# Redesigning a minibinder against Pseudomonas invasin

The target was invasin from Pseudomonas.

Target sequence: MNIITLTMQLPEGHQLPEAGRTEVSVLNAAGAQISVSGGQGSNVAPKEPGAQQPWQYRFLVDSKTTRVGEELLVKARVYRADTALFLEAEQAFTWDGGNQHVDIPLSLAPASLAETVQAPAFGS

Starting binder sequence: GLFSPFKKNGGFKKVKVKDEKGNEYPFAKLLNKISKDYHYQAQPLADKNEILLLLEDKDDPSKTKEITFKVLPQ

Predicted structure:
């Protein structure tokens, strides 16, 4: 049983929204999700503009479900309180068979794509 | 094994689960609801066709919950 630590990196000059939602998924080479982490709020966000604070997620891997040398894909999405997609990442890394630390830089999402695709189910 | 409820586009939007009381709901809706009060981590238990859900209270990380859901077929 090995621990992989993802360090999420905010783009310069940006912070997590106070009422936003974060979701971080890890997929294996077959495309199956092997971990999903998330939550609401900004508990790990930098308190000052431009400052980077450790913003980390950890998950377990073992050789029963993941092969040494397998490519894993990290997908991250950060939504604003109004559900608009704010930040995203999609980054692959190779599991070396042990505990690993992987840096995941996030980028600003195109706001128009997020708004046009995810019409709320406002059972309105 | 061959079961991979998260392979399809949107992953969690397609997976339905059943709790120990027999209630069925889309897993994505469950995660949206709990994310208000908890940091969460979900991992598949593929050999059992289940999802393990770990919850940590946002204000007290030592206060945790562990819940297992049965994954329903598509």
């Amino acid at each position: 049983m090995n621990i992989i630590t993802l360090t999420m990196q905010l783009p310069e000059g940006h912070q997590l929204p106070e009422a936003g939602r974060t979701e971080v998924s890890v997929l294996n080479a077959a495309g199956a999700q092997i971990s999903v982490s998330g939550g609401q709020g900004s508990n790990v966000a930098p308190k000052e503009p431009g400052a980077q604070q450790p913003w980390q997620y950890r998950f377990l891997v073992d050789s029963k479900t993941t092969r040494v040398g397998e490519e894993l894909l990290v997908k991250a999405r950060v939504y604003r309180a109004d559900t608009a997609l704010f930040l995203e990442a999609e980054q692959a890394f190779t599991w070396d068979g042990g505990n690993q630390h992987v840096d995941i830089p996030l980028s600003l999402a195109p706001a128009s794509l997020a708004e046009t695709v995810q019409a709320p189910a406002f059972g309105s | 094994g061959l079961f991979s409820p998260f392979k399809k586009n949107g992953g969690f939007k397609k997976v339905k689960v059943k709790d120990e009381k027999g209630n069925e709901y889309p897993f994505a809706k469950l995660l949206n609801k709990i994310s208000k009060d908890y940091h969460y981590q979900a991992q598949p238990l593929a050999d059992k066709n289940e999802i393990l859900l770990l919850l940590e209270d946002k204000d007290d990380p030592s206060k945790t919950k562990e819940i297992t859901f049965k994954v329903l077929p598509q």

All structures and effects of sequence changes described here were inferred from computed predictions rather than measured.

## Round 1: p.Gln43Trp

With the starting design as the baseline, p.Gln43Trp lowered predicted affinity for the target. Gln43, on the binder's third strand, had lightly touched target Ile34 and Leu60. The variant could not be placed reliably, so it was only an inference that the bulky indole fitted less well than a slender, polar glutamine. Gln43 was kept.

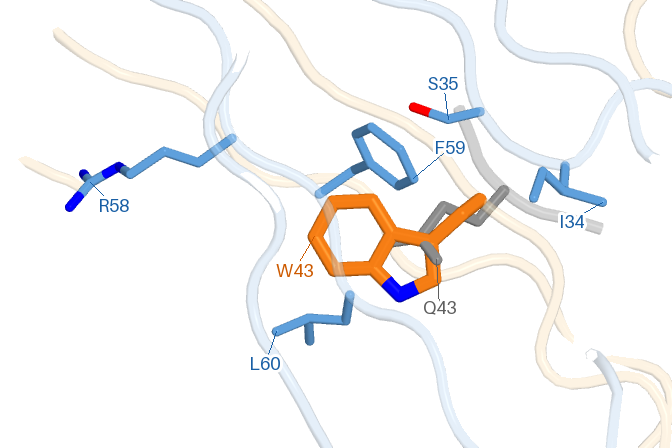
The p.Gln43Trp site, with the old side chain in gray, the new one in orange and target residues, including Ile34 and Leu60, in blue. Only one of the repeated predictions is pictured each time, with dashes for its possible hydrogen bonds; the discussion ignores those that don't recur across predictions.

## Round 2: p.Lys70Thr

The p.Lys70Thr variant was predicted to bind about as well as the starting design. Neither residue at this position on the binder's fifth strand made a lasting contact with the target, which probably explained why removing the charge mattered little. The replacement was not adopted.

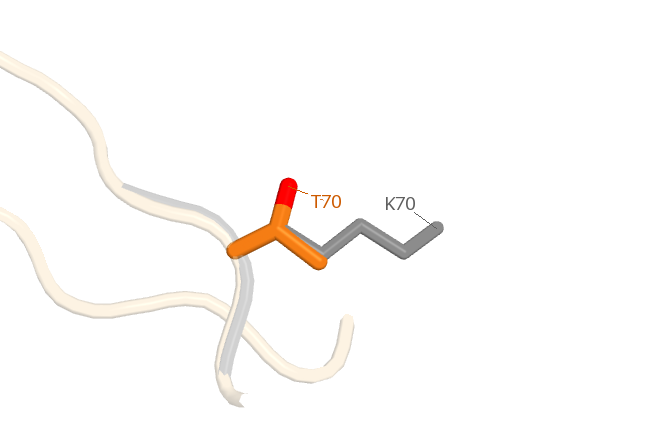
The p.Lys70Thr site, with the old binder laid onto the new pose and no target residue close enough to draw.

## Round 3: p.His39Phe/p.Leu45Ile/p.Ala46Pro/p.Glu56Gln

When p.His39Phe/p.Leu45Ile/p.Ala46Pro/p.Glu56Gln was introduced, the computed verdict for binding was improvement. On the binder's third strand, His39 had only grazed target Gly38 and Asn43, whereas Phe39 lay against the target loop of Asn43, Val44, Ala45 and Pro46. This largely nonpolar surface plausibly suited a phenyl ring better than a polar imidazole.

On the binder's fourth strand, Gln56 met target Pro46 and hydrogen-bonded to the backbone of target Lys47, where Glu56 had made no stable contact. Binder Pro46 newly brushed target Asp62 and Thr65, binder Lys58 gained contact with target Gly39 and Gln40, and binder position 45 stayed out of the interface. No single replacement could take the credit, and all four were carried forward.

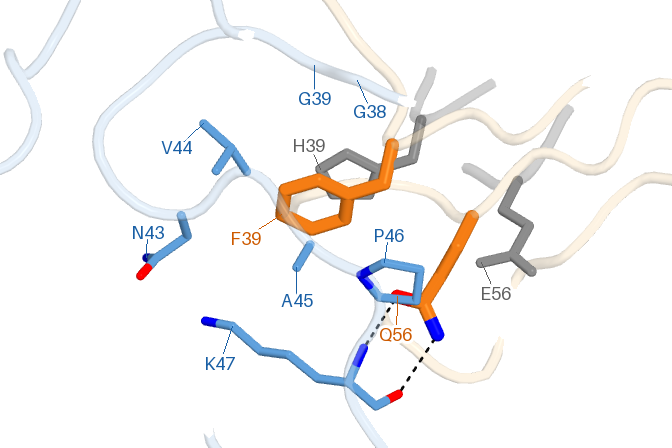
The p.His39Phe and p.Glu56Gln replacements beside target residues including Asn43 through Lys47.

## Round 4: p.Phe6Arg/p.Ser35Asn/p.Lys36Ile/p.Tyr38Leu

In predicted binding, the p.Phe6Arg/p.Ser35Asn/p.Lys36Ile/p.Tyr38Leu variant was severely impaired relative to the best design so far. In the binder's second helix, Ser35 had rested on target Gly39 and shared a backbone hydrogen bond with target Gln40, which binder Lys36 also contacted. Binder Phe6 had skimmed target Gly31 through Gln33, and binder Tyr38 target Gly38 and Gly39. No dependable pose emerged to show which change did the harm, and the set was dropped.

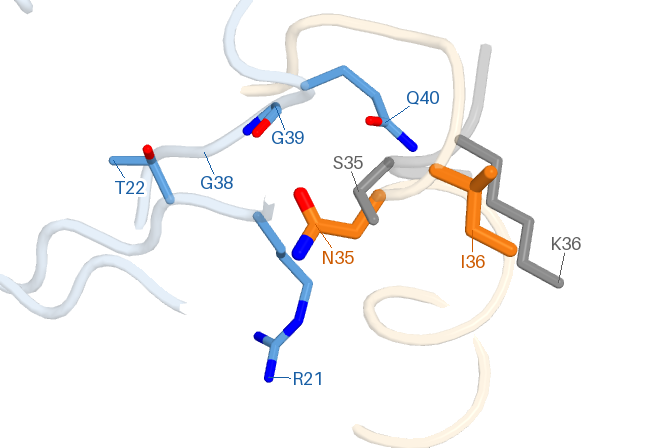
The p.Ser35Asn and p.Lys36Ile replacements near target Arg21, Gly39 and Gln40.

## Round 5: p.Phe6Asn/p.Lys7Arg/p.Gln41Ser/p.Pro44Asn

Against the best design so far, p.Phe6Asn/p.Lys7Arg/p.Gln41Ser/p.Pro44Asn reduced modelled affinity. Binder Gln41 had leaned on target Ser37, and Ser41 formed hydrogen bonds to that residue and to the backbone of target Arg58. However, binder Asn44 only grazed target Ile34, where proline had sat snugly, and binder positions 6 and 7 lost their faint contacts around target Ala32.

The pose also shifted, and binder Phe12 lost its backbone hydrogen bond to target Gln33 while binder Lys58 left target Gly39. The new hydrogen bonds apparently did not repay these losses, and the set was discarded.

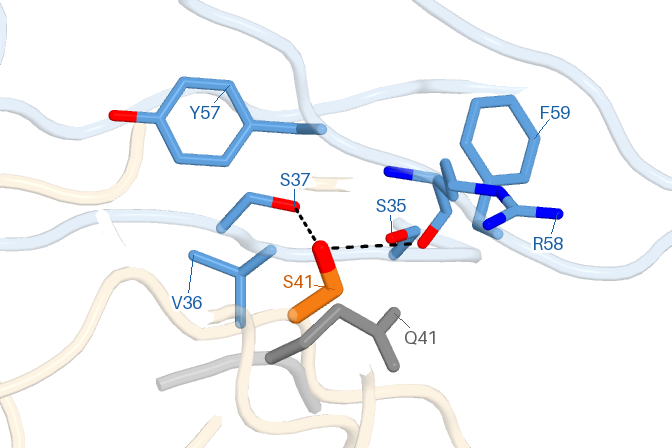
The p.Gln41Ser replacement with target Ser37, Arg58 and their neighbours.

## Round 6: p.Phe12Met

The p.Phe12Met variant was expected to bind more avidly than the best design so far. In this binder loop, methionine kept what phenylalanine had provided: a backbone hydrogen bond to target Gln33 and packing against target Gln33, Ser35 and Val36. Next door, binder Lys13 gained a salt bridge with target Glu23, while binder Lys58 lost contact with target Gly39. The flexible but still hydrophobic side chain may have let the loop settle more comfortably. Met12 was carried forward.

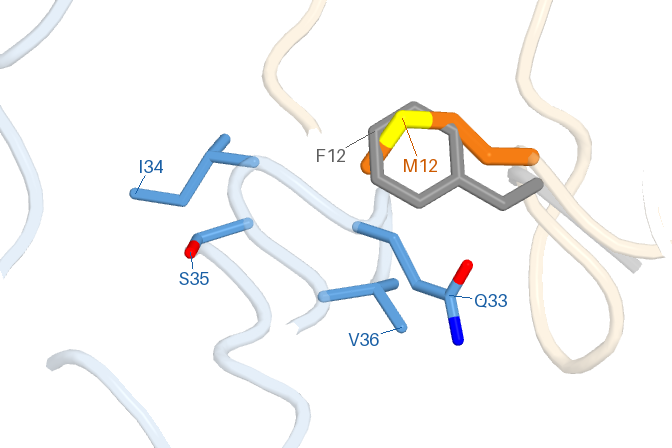
The p.Phe12Met replacement beside target Gln33 through Val36.

## Round 7: p.Ser62Thr

With p.Ser62Thr, the predicted verdict was essentially no change in binding from the best design so far. Ser62, in a binder loop, had no persistent partner, whereas threonine, with its extra methyl group, reached target Pro49. This added contact brought no evident benefit, and Ser62 stayed.

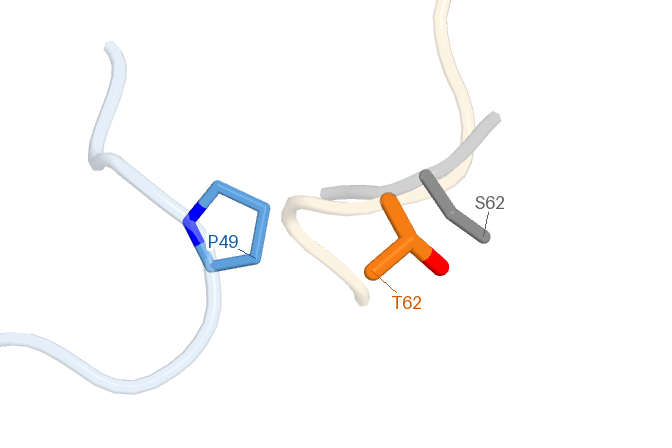
The p.Ser62Thr replacement next to target Pro49.

## Round 8: p.Phe3Ile/p.Phe6Leu/p.Gly10Ser/p.Ser35Thr

Binding-wise, the p.Phe3Ile/p.Phe6Leu/p.Gly10Ser/p.Ser35Thr variant was computed to be greatly impaired. Phe3, in the binder's first helix, had nestled against target Ala32, Ile34 and Thr65, and Ile3 lost these contacts. Binder Thr35 kept the backbone pairing with target Gln40, but lacked serine's additional hydrogen bond to it and its packing on target Gly39.

Binder positions 6 and 10 remained marginal. Binder Lys13 gained contact with target Gln33 and binder Asp47 a salt bridge with target Lys64, but the losses seemingly outweighed both. The best design so far stood.

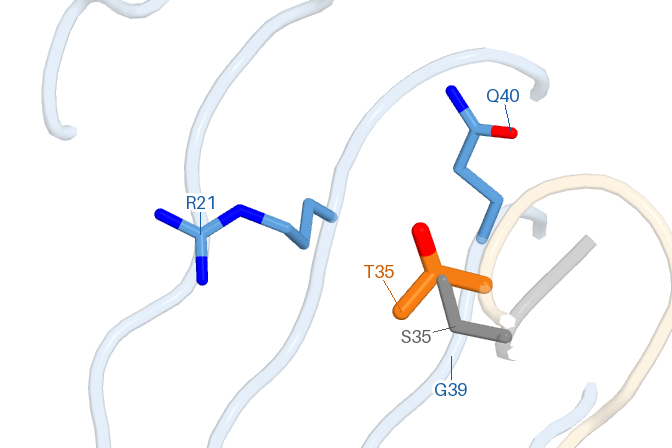
The p.Ser35Thr replacement with target Arg21, Gly39 and Gln40.

## Round 9: p.Asn9Leu/p.Gly10Asn/p.Gln41Glu/p.Pro61Ser

Relative to the best design so far, p.Asn9Leu/p.Gly10Asn/p.Gln41Glu/p.Pro61Ser sharply lowered predicted affinity. Binder Gln41 had hydrogen-bonded to target Ser35. In the binder's loops, Gly10 had brushed target Gln33, Pro61 had brushed target Lys47, and Asn9 had no regular partner. A charge on the interface strand or the loss of glycine's flexibility could have been costly, but without a trustworthy pose the cause remained open. None of the replacements was kept.

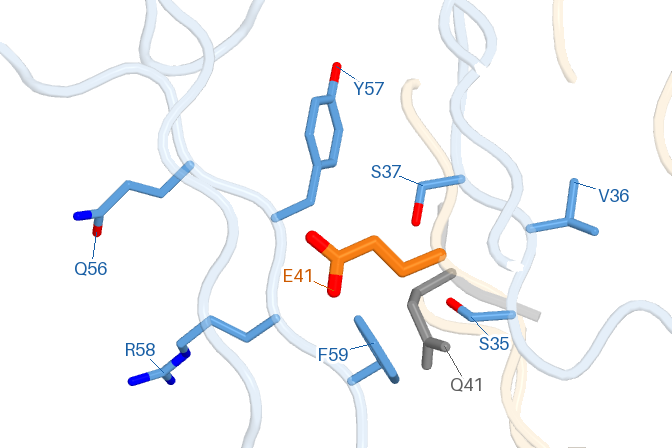
The p.Gln41Glu replacement near target Ser35, Ser37 and Arg58.

## Round 10: p.Tyr40Gln

The p.Tyr40Gln variant was predicted to bind far less avidly than the best design so far. Tyr40, on the binder's third strand, had covered target Val36, Ser37 and Gly38 and paired with the backbone of that glycine. Glycine leaves a strand's surface open to a flat ring, and glutamine probably could not supply the same cover. The variant had no reliable pose and was rejected.

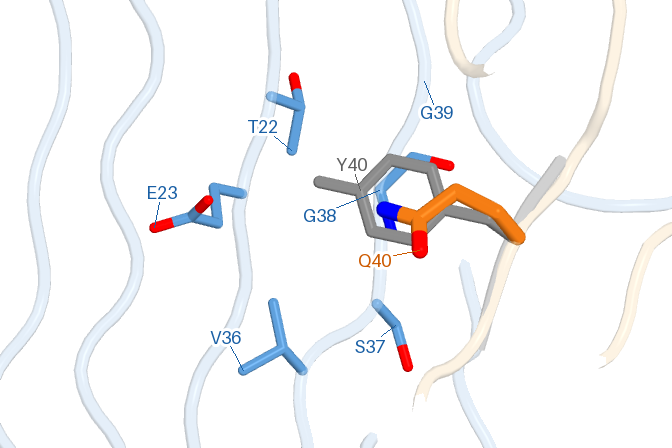
The p.Tyr40Gln variant laid onto the earlier design's pose, near target Glu23 and Val36 through Gly39.

## Round 11: p.Gln56Arg

When p.Gln56Arg was made in the best design so far, the modelled verdict for binding was impairment. Binder Gln56 had rested against target Pro46, while arginine found no stable contact. The longer, charged side chain seemed less suited to lying along this target loop, and Gln56 was retained.

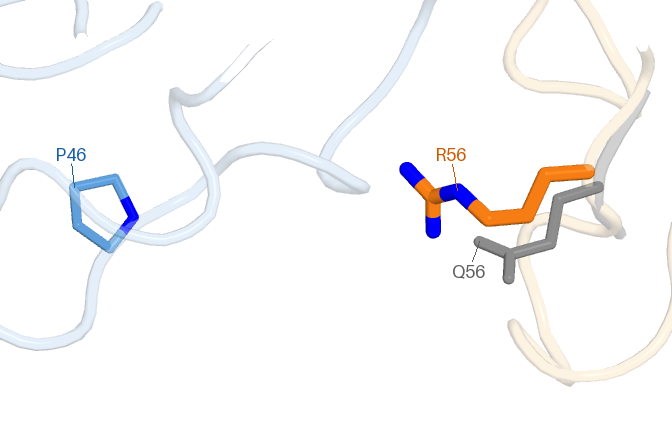
The p.Gln56Arg replacement beside target Pro46.

## Round 12: p.Phe39Leu

In computed binding, the p.Phe39Leu variant was impaired compared with the best design so far. Binder Leu39 still met target Asn43 and Val44, but no longer reached Ala45 and Pro46 in the same loop. Binder Lys58 also traded a hydrogen bond to the backbone of target Gln40 for contact with target Asn43. This isolated replacement suggested that the ring's reach mattered beyond mere hydrophobicity, and Phe39 stayed.

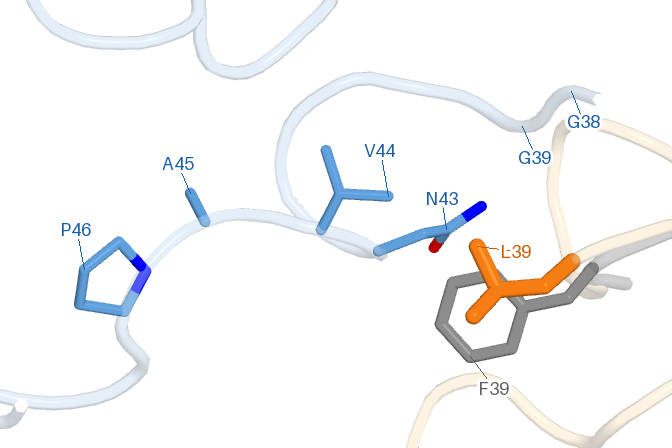
The p.Phe39Leu replacement beside target Asn43 through Pro46.

## Round 13: p.Tyr40Ile

With the best design so far as the baseline, p.Tyr40Ile greatly reduced expected affinity. Where binder Tyr40 had spread over target Val36 through Gly38, isoleucine yielded no convincing pose. A branched hydrophobic residue had now failed as the polar glutamine had, which pointed to a need for tyrosine's broad, flat shape. Tyr40 was kept.

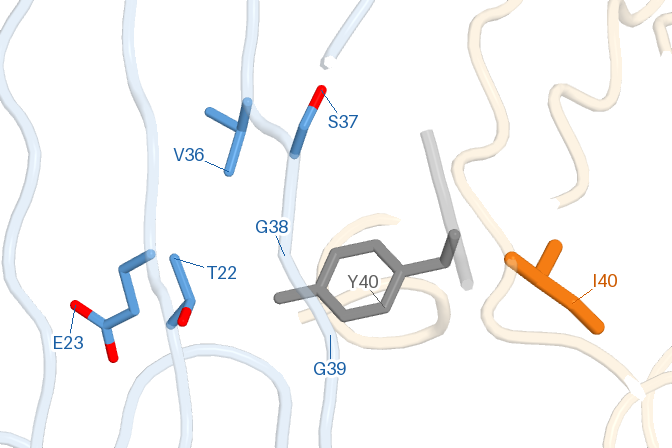
The p.Tyr40Ile replacement near target Glu23 and Val36 through Gly39.

## Round 14: p.Gln43Ala

The p.Gln43Ala variant was modelled as binding much less avidly than the best design so far. By this stage, binder Gln43 hydrogen-bonded to the backbones of target Ile34 and Leu60 and fitted against target Ser35, Phe59 and Leu60. Alanine has neither the reach nor the amide for this, and the variant could not be positioned with confidence. Together with the tryptophan result, this implied that the site needed both moderate size and suitable hydrogen bonding. Gln43 remained.

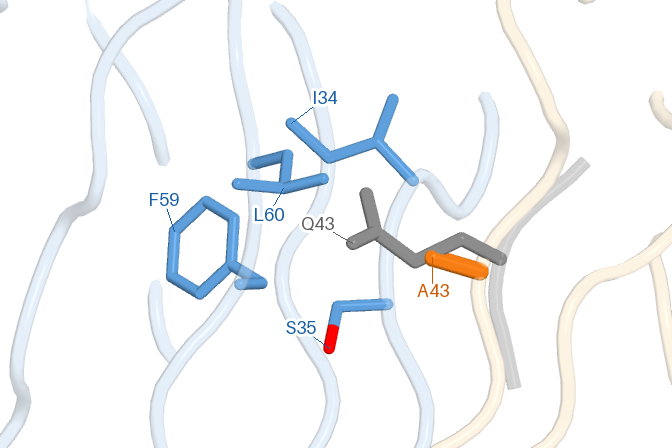
The p.Gln43Ala replacement among target Ile34, Ser35, Phe59 and Leu60.

## Round 15: p.Leu2Asn

For p.Leu2Asn, the predicted verdict was weaker binding than the best design so far. Leu2, in the binder's first helix, had skimmed target Lys64 and Thr65, and asparagine skimmed only the latter. Binder Gln43 also lost its packing against target Leu60. These small changes did not clearly explain the result, and the replacement was dropped.

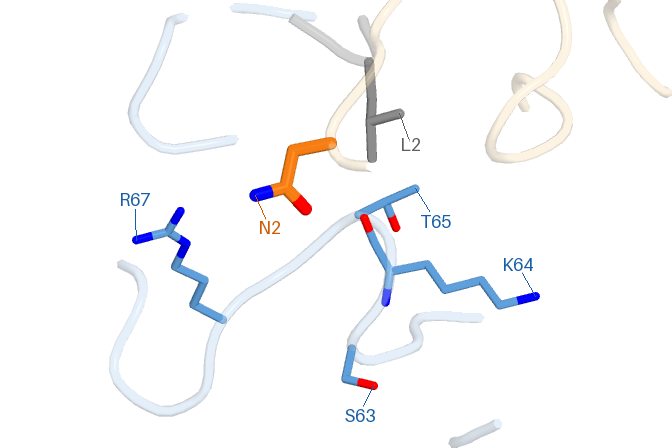
The p.Leu2Asn site near target Lys64 and Thr65, with the old binder laid onto the new pose.

## Round 16: p.Leu2Phe/p.Lys8Pro/p.Lys13Arg/p.Asn32Glu

Binding-wise, the p.Leu2Phe/p.Lys8Pro/p.Lys13Arg/p.Asn32Glu variant was predicted to be heavily impaired. Binder Arg13 preserved the salt bridge with target Glu23 but brought its positive charge close to target Arg21. Binder Asn32 had hydrogen-bonded to that arginine, whereas Glu32 merely grazed target Gln40.

Binder Phe2 lost leucine's light contacts. Binder Pro8 brushed target Gly31 as lysine had, although proline may have strained the first helix. These possible causes could not be separated, and the best design so far was unchanged.

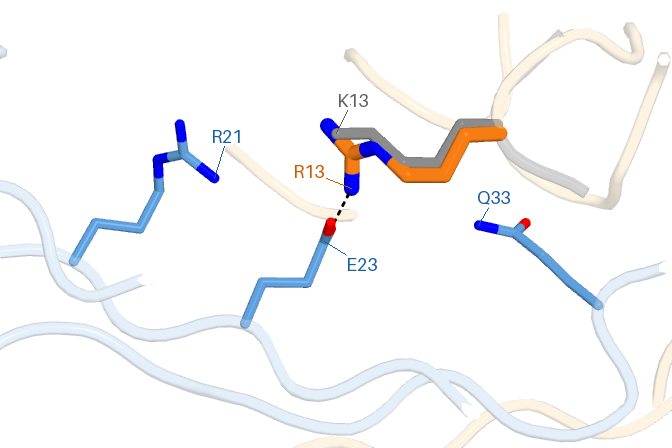
The p.Lys13Arg replacement with target Arg21, Glu23 and Gln33.

## Round 17: p.Pro5Asp/p.Lys7Leu/p.Asn49Asp/p.Val71Ile

Compared with the best design so far, p.Pro5Asp/p.Lys7Leu/p.Asn49Asp/p.Val71Ile raised predicted affinity. Lys7, in the binder's first helix, had by now no stable contact, but Leu7 lay against target Thr65 and hydrogen-bonded through its backbone to target Asn28. The other replaced positions stayed out of the interface.

Binder Gly10 and Met12 now paired with the backbone of target Gln33, replacing Met12's earlier hydrogen bond. Binder Lys13 also moved onto that glutamine, giving up its salt bridge with target Glu23. A nonpolar leucine may have helped seat the helix and loop, although its effect was not isolated. All four replacements were carried forward.

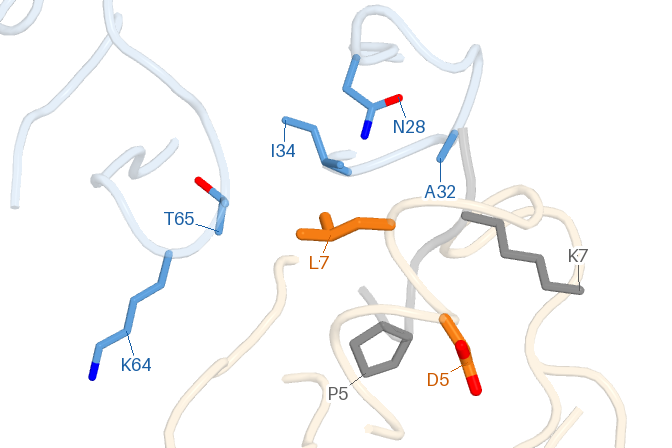
The p.Lys7Leu and p.Pro5Asp sites with target residues including Asn28 and Thr65, the old binder laid onto the new pose.

## Round 18: p.Phe3Tyr/p.Lys29Leu/p.Pro46Ala/p.Lys58Val

The p.Phe3Tyr/p.Lys29Leu/p.Pro46Ala/p.Lys58Val variant was expected to bind far less avidly than the best design so far. Binder Phe3 and Pro46 had pressed against target Thr65 and Lys64, respectively, while Tyr3 and Ala46 only brushed that loop. Binder Lys58 had contacted target Asn43 and made a backbone hydrogen bond to target Lys47; Val58 bonded to the asparagine instead.

Binder Leu7 lost its hold on target Asn28 and Thr65, binder Pro61 left target Lys47, and binder position 29 remained uninvolved. The interface appeared to loosen at both target loops, and the set was discarded.

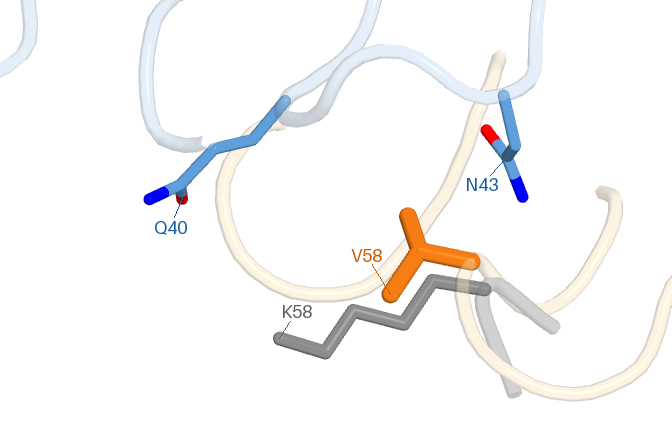
The p.Lys58Val replacement near target Gln40 and Asn43.

## Round 19: p.Gly11Phe/p.Ala42Tyr/p.Pro44Leu/p.Pro46Gln

When p.Gly11Phe/p.Ala42Tyr/p.Pro44Leu/p.Pro46Gln was introduced into the best design so far, the computed verdict for binding was severe impairment. Binder Ala42 had paired with the backbone of target Val36. In the variant's different pose, binder Tyr42 paired with target Gly38, and binder Leu44 took over target Val36, where proline had skimmed target Ile34 and Thr65.

Binder Gln46 lost proline's contact with target Lys64, and binder Phe11 lost glycine's light touch on target Ala32 and Gln33. The larger side chains may have pushed the strand out of register. The set was not adopted.

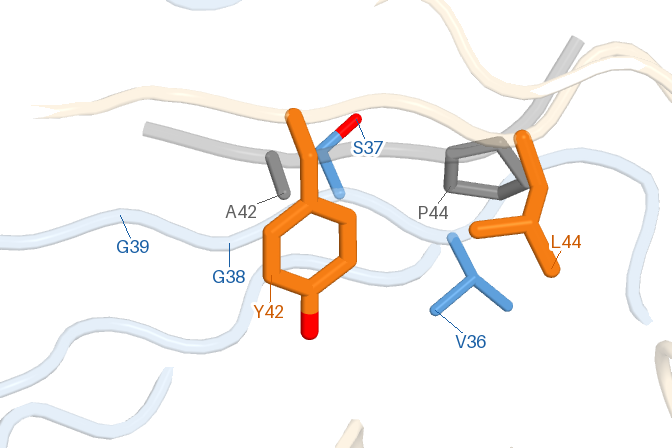
The p.Ala42Tyr and p.Pro44Leu sites along target Val36 through Gly39, with the old binder laid onto the new pose.

## The resulting design

The best design overall came from round 17 and carried p.Pro5Asp/p.Lys7Leu/p.Phe12Met/p.His39Phe/p.Leu45Ile/p.Ala46Pro/p.Asn49Asp/p.Glu56Gln/p.Val71Ile. It was predicted to bind far better than the starting design, with a confidently modelled interface.

Final binder sequence: GLFSDFLKNGGMKKVKVKDEKGNEYPFAKLLNKISKDYFYQAQPIPDKDEILLLLQDKDDPSKTKEITFKILPQ

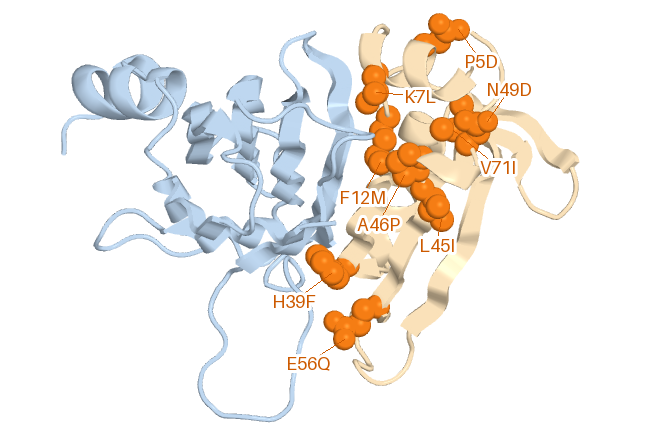
The whole final complex, with the target in pale blue, the binder in pale orange and side chains that differ from the start as orange spheres.

## What this target wanted from a binder

The predictions favored a binder strand paired with the target's backbone, with binder Tyr40 opposite target Gly38 and a small Ala42 opposite target Val36. Single replacements gave the firmest evidence on side chains. The binder did best with tyrosine at 40 over the target strand, phenylalanine at 39 against the target's Val44 to Pro46 loop, and glutamine at 43 bonding to the backbone of target Leu60. It also benefited from a flexible methionine at 12 beside target Gln33 and Val36, and a neutral glutamine at 56 beside target Pro46.

Grouped replacements gave more tentative support to nonpolar binder residues Phe3, Leu7 and Pro46 around target Lys64 and Thr65, and to binder Asn32 as a partner for target Arg21.

The predictions disfavored removing the rings at binder positions 39 and 40, making position 43 tiny or bulky, and placing arginine at 56 or asparagine at 2. Less certainly, they argued against bulk at binder positions 42 and 44 and positive charge close to target Arg21. They favored preserving the strand pairing and its surrounding packing over gaining an extra hydrogen bond or salt bridge at their expense.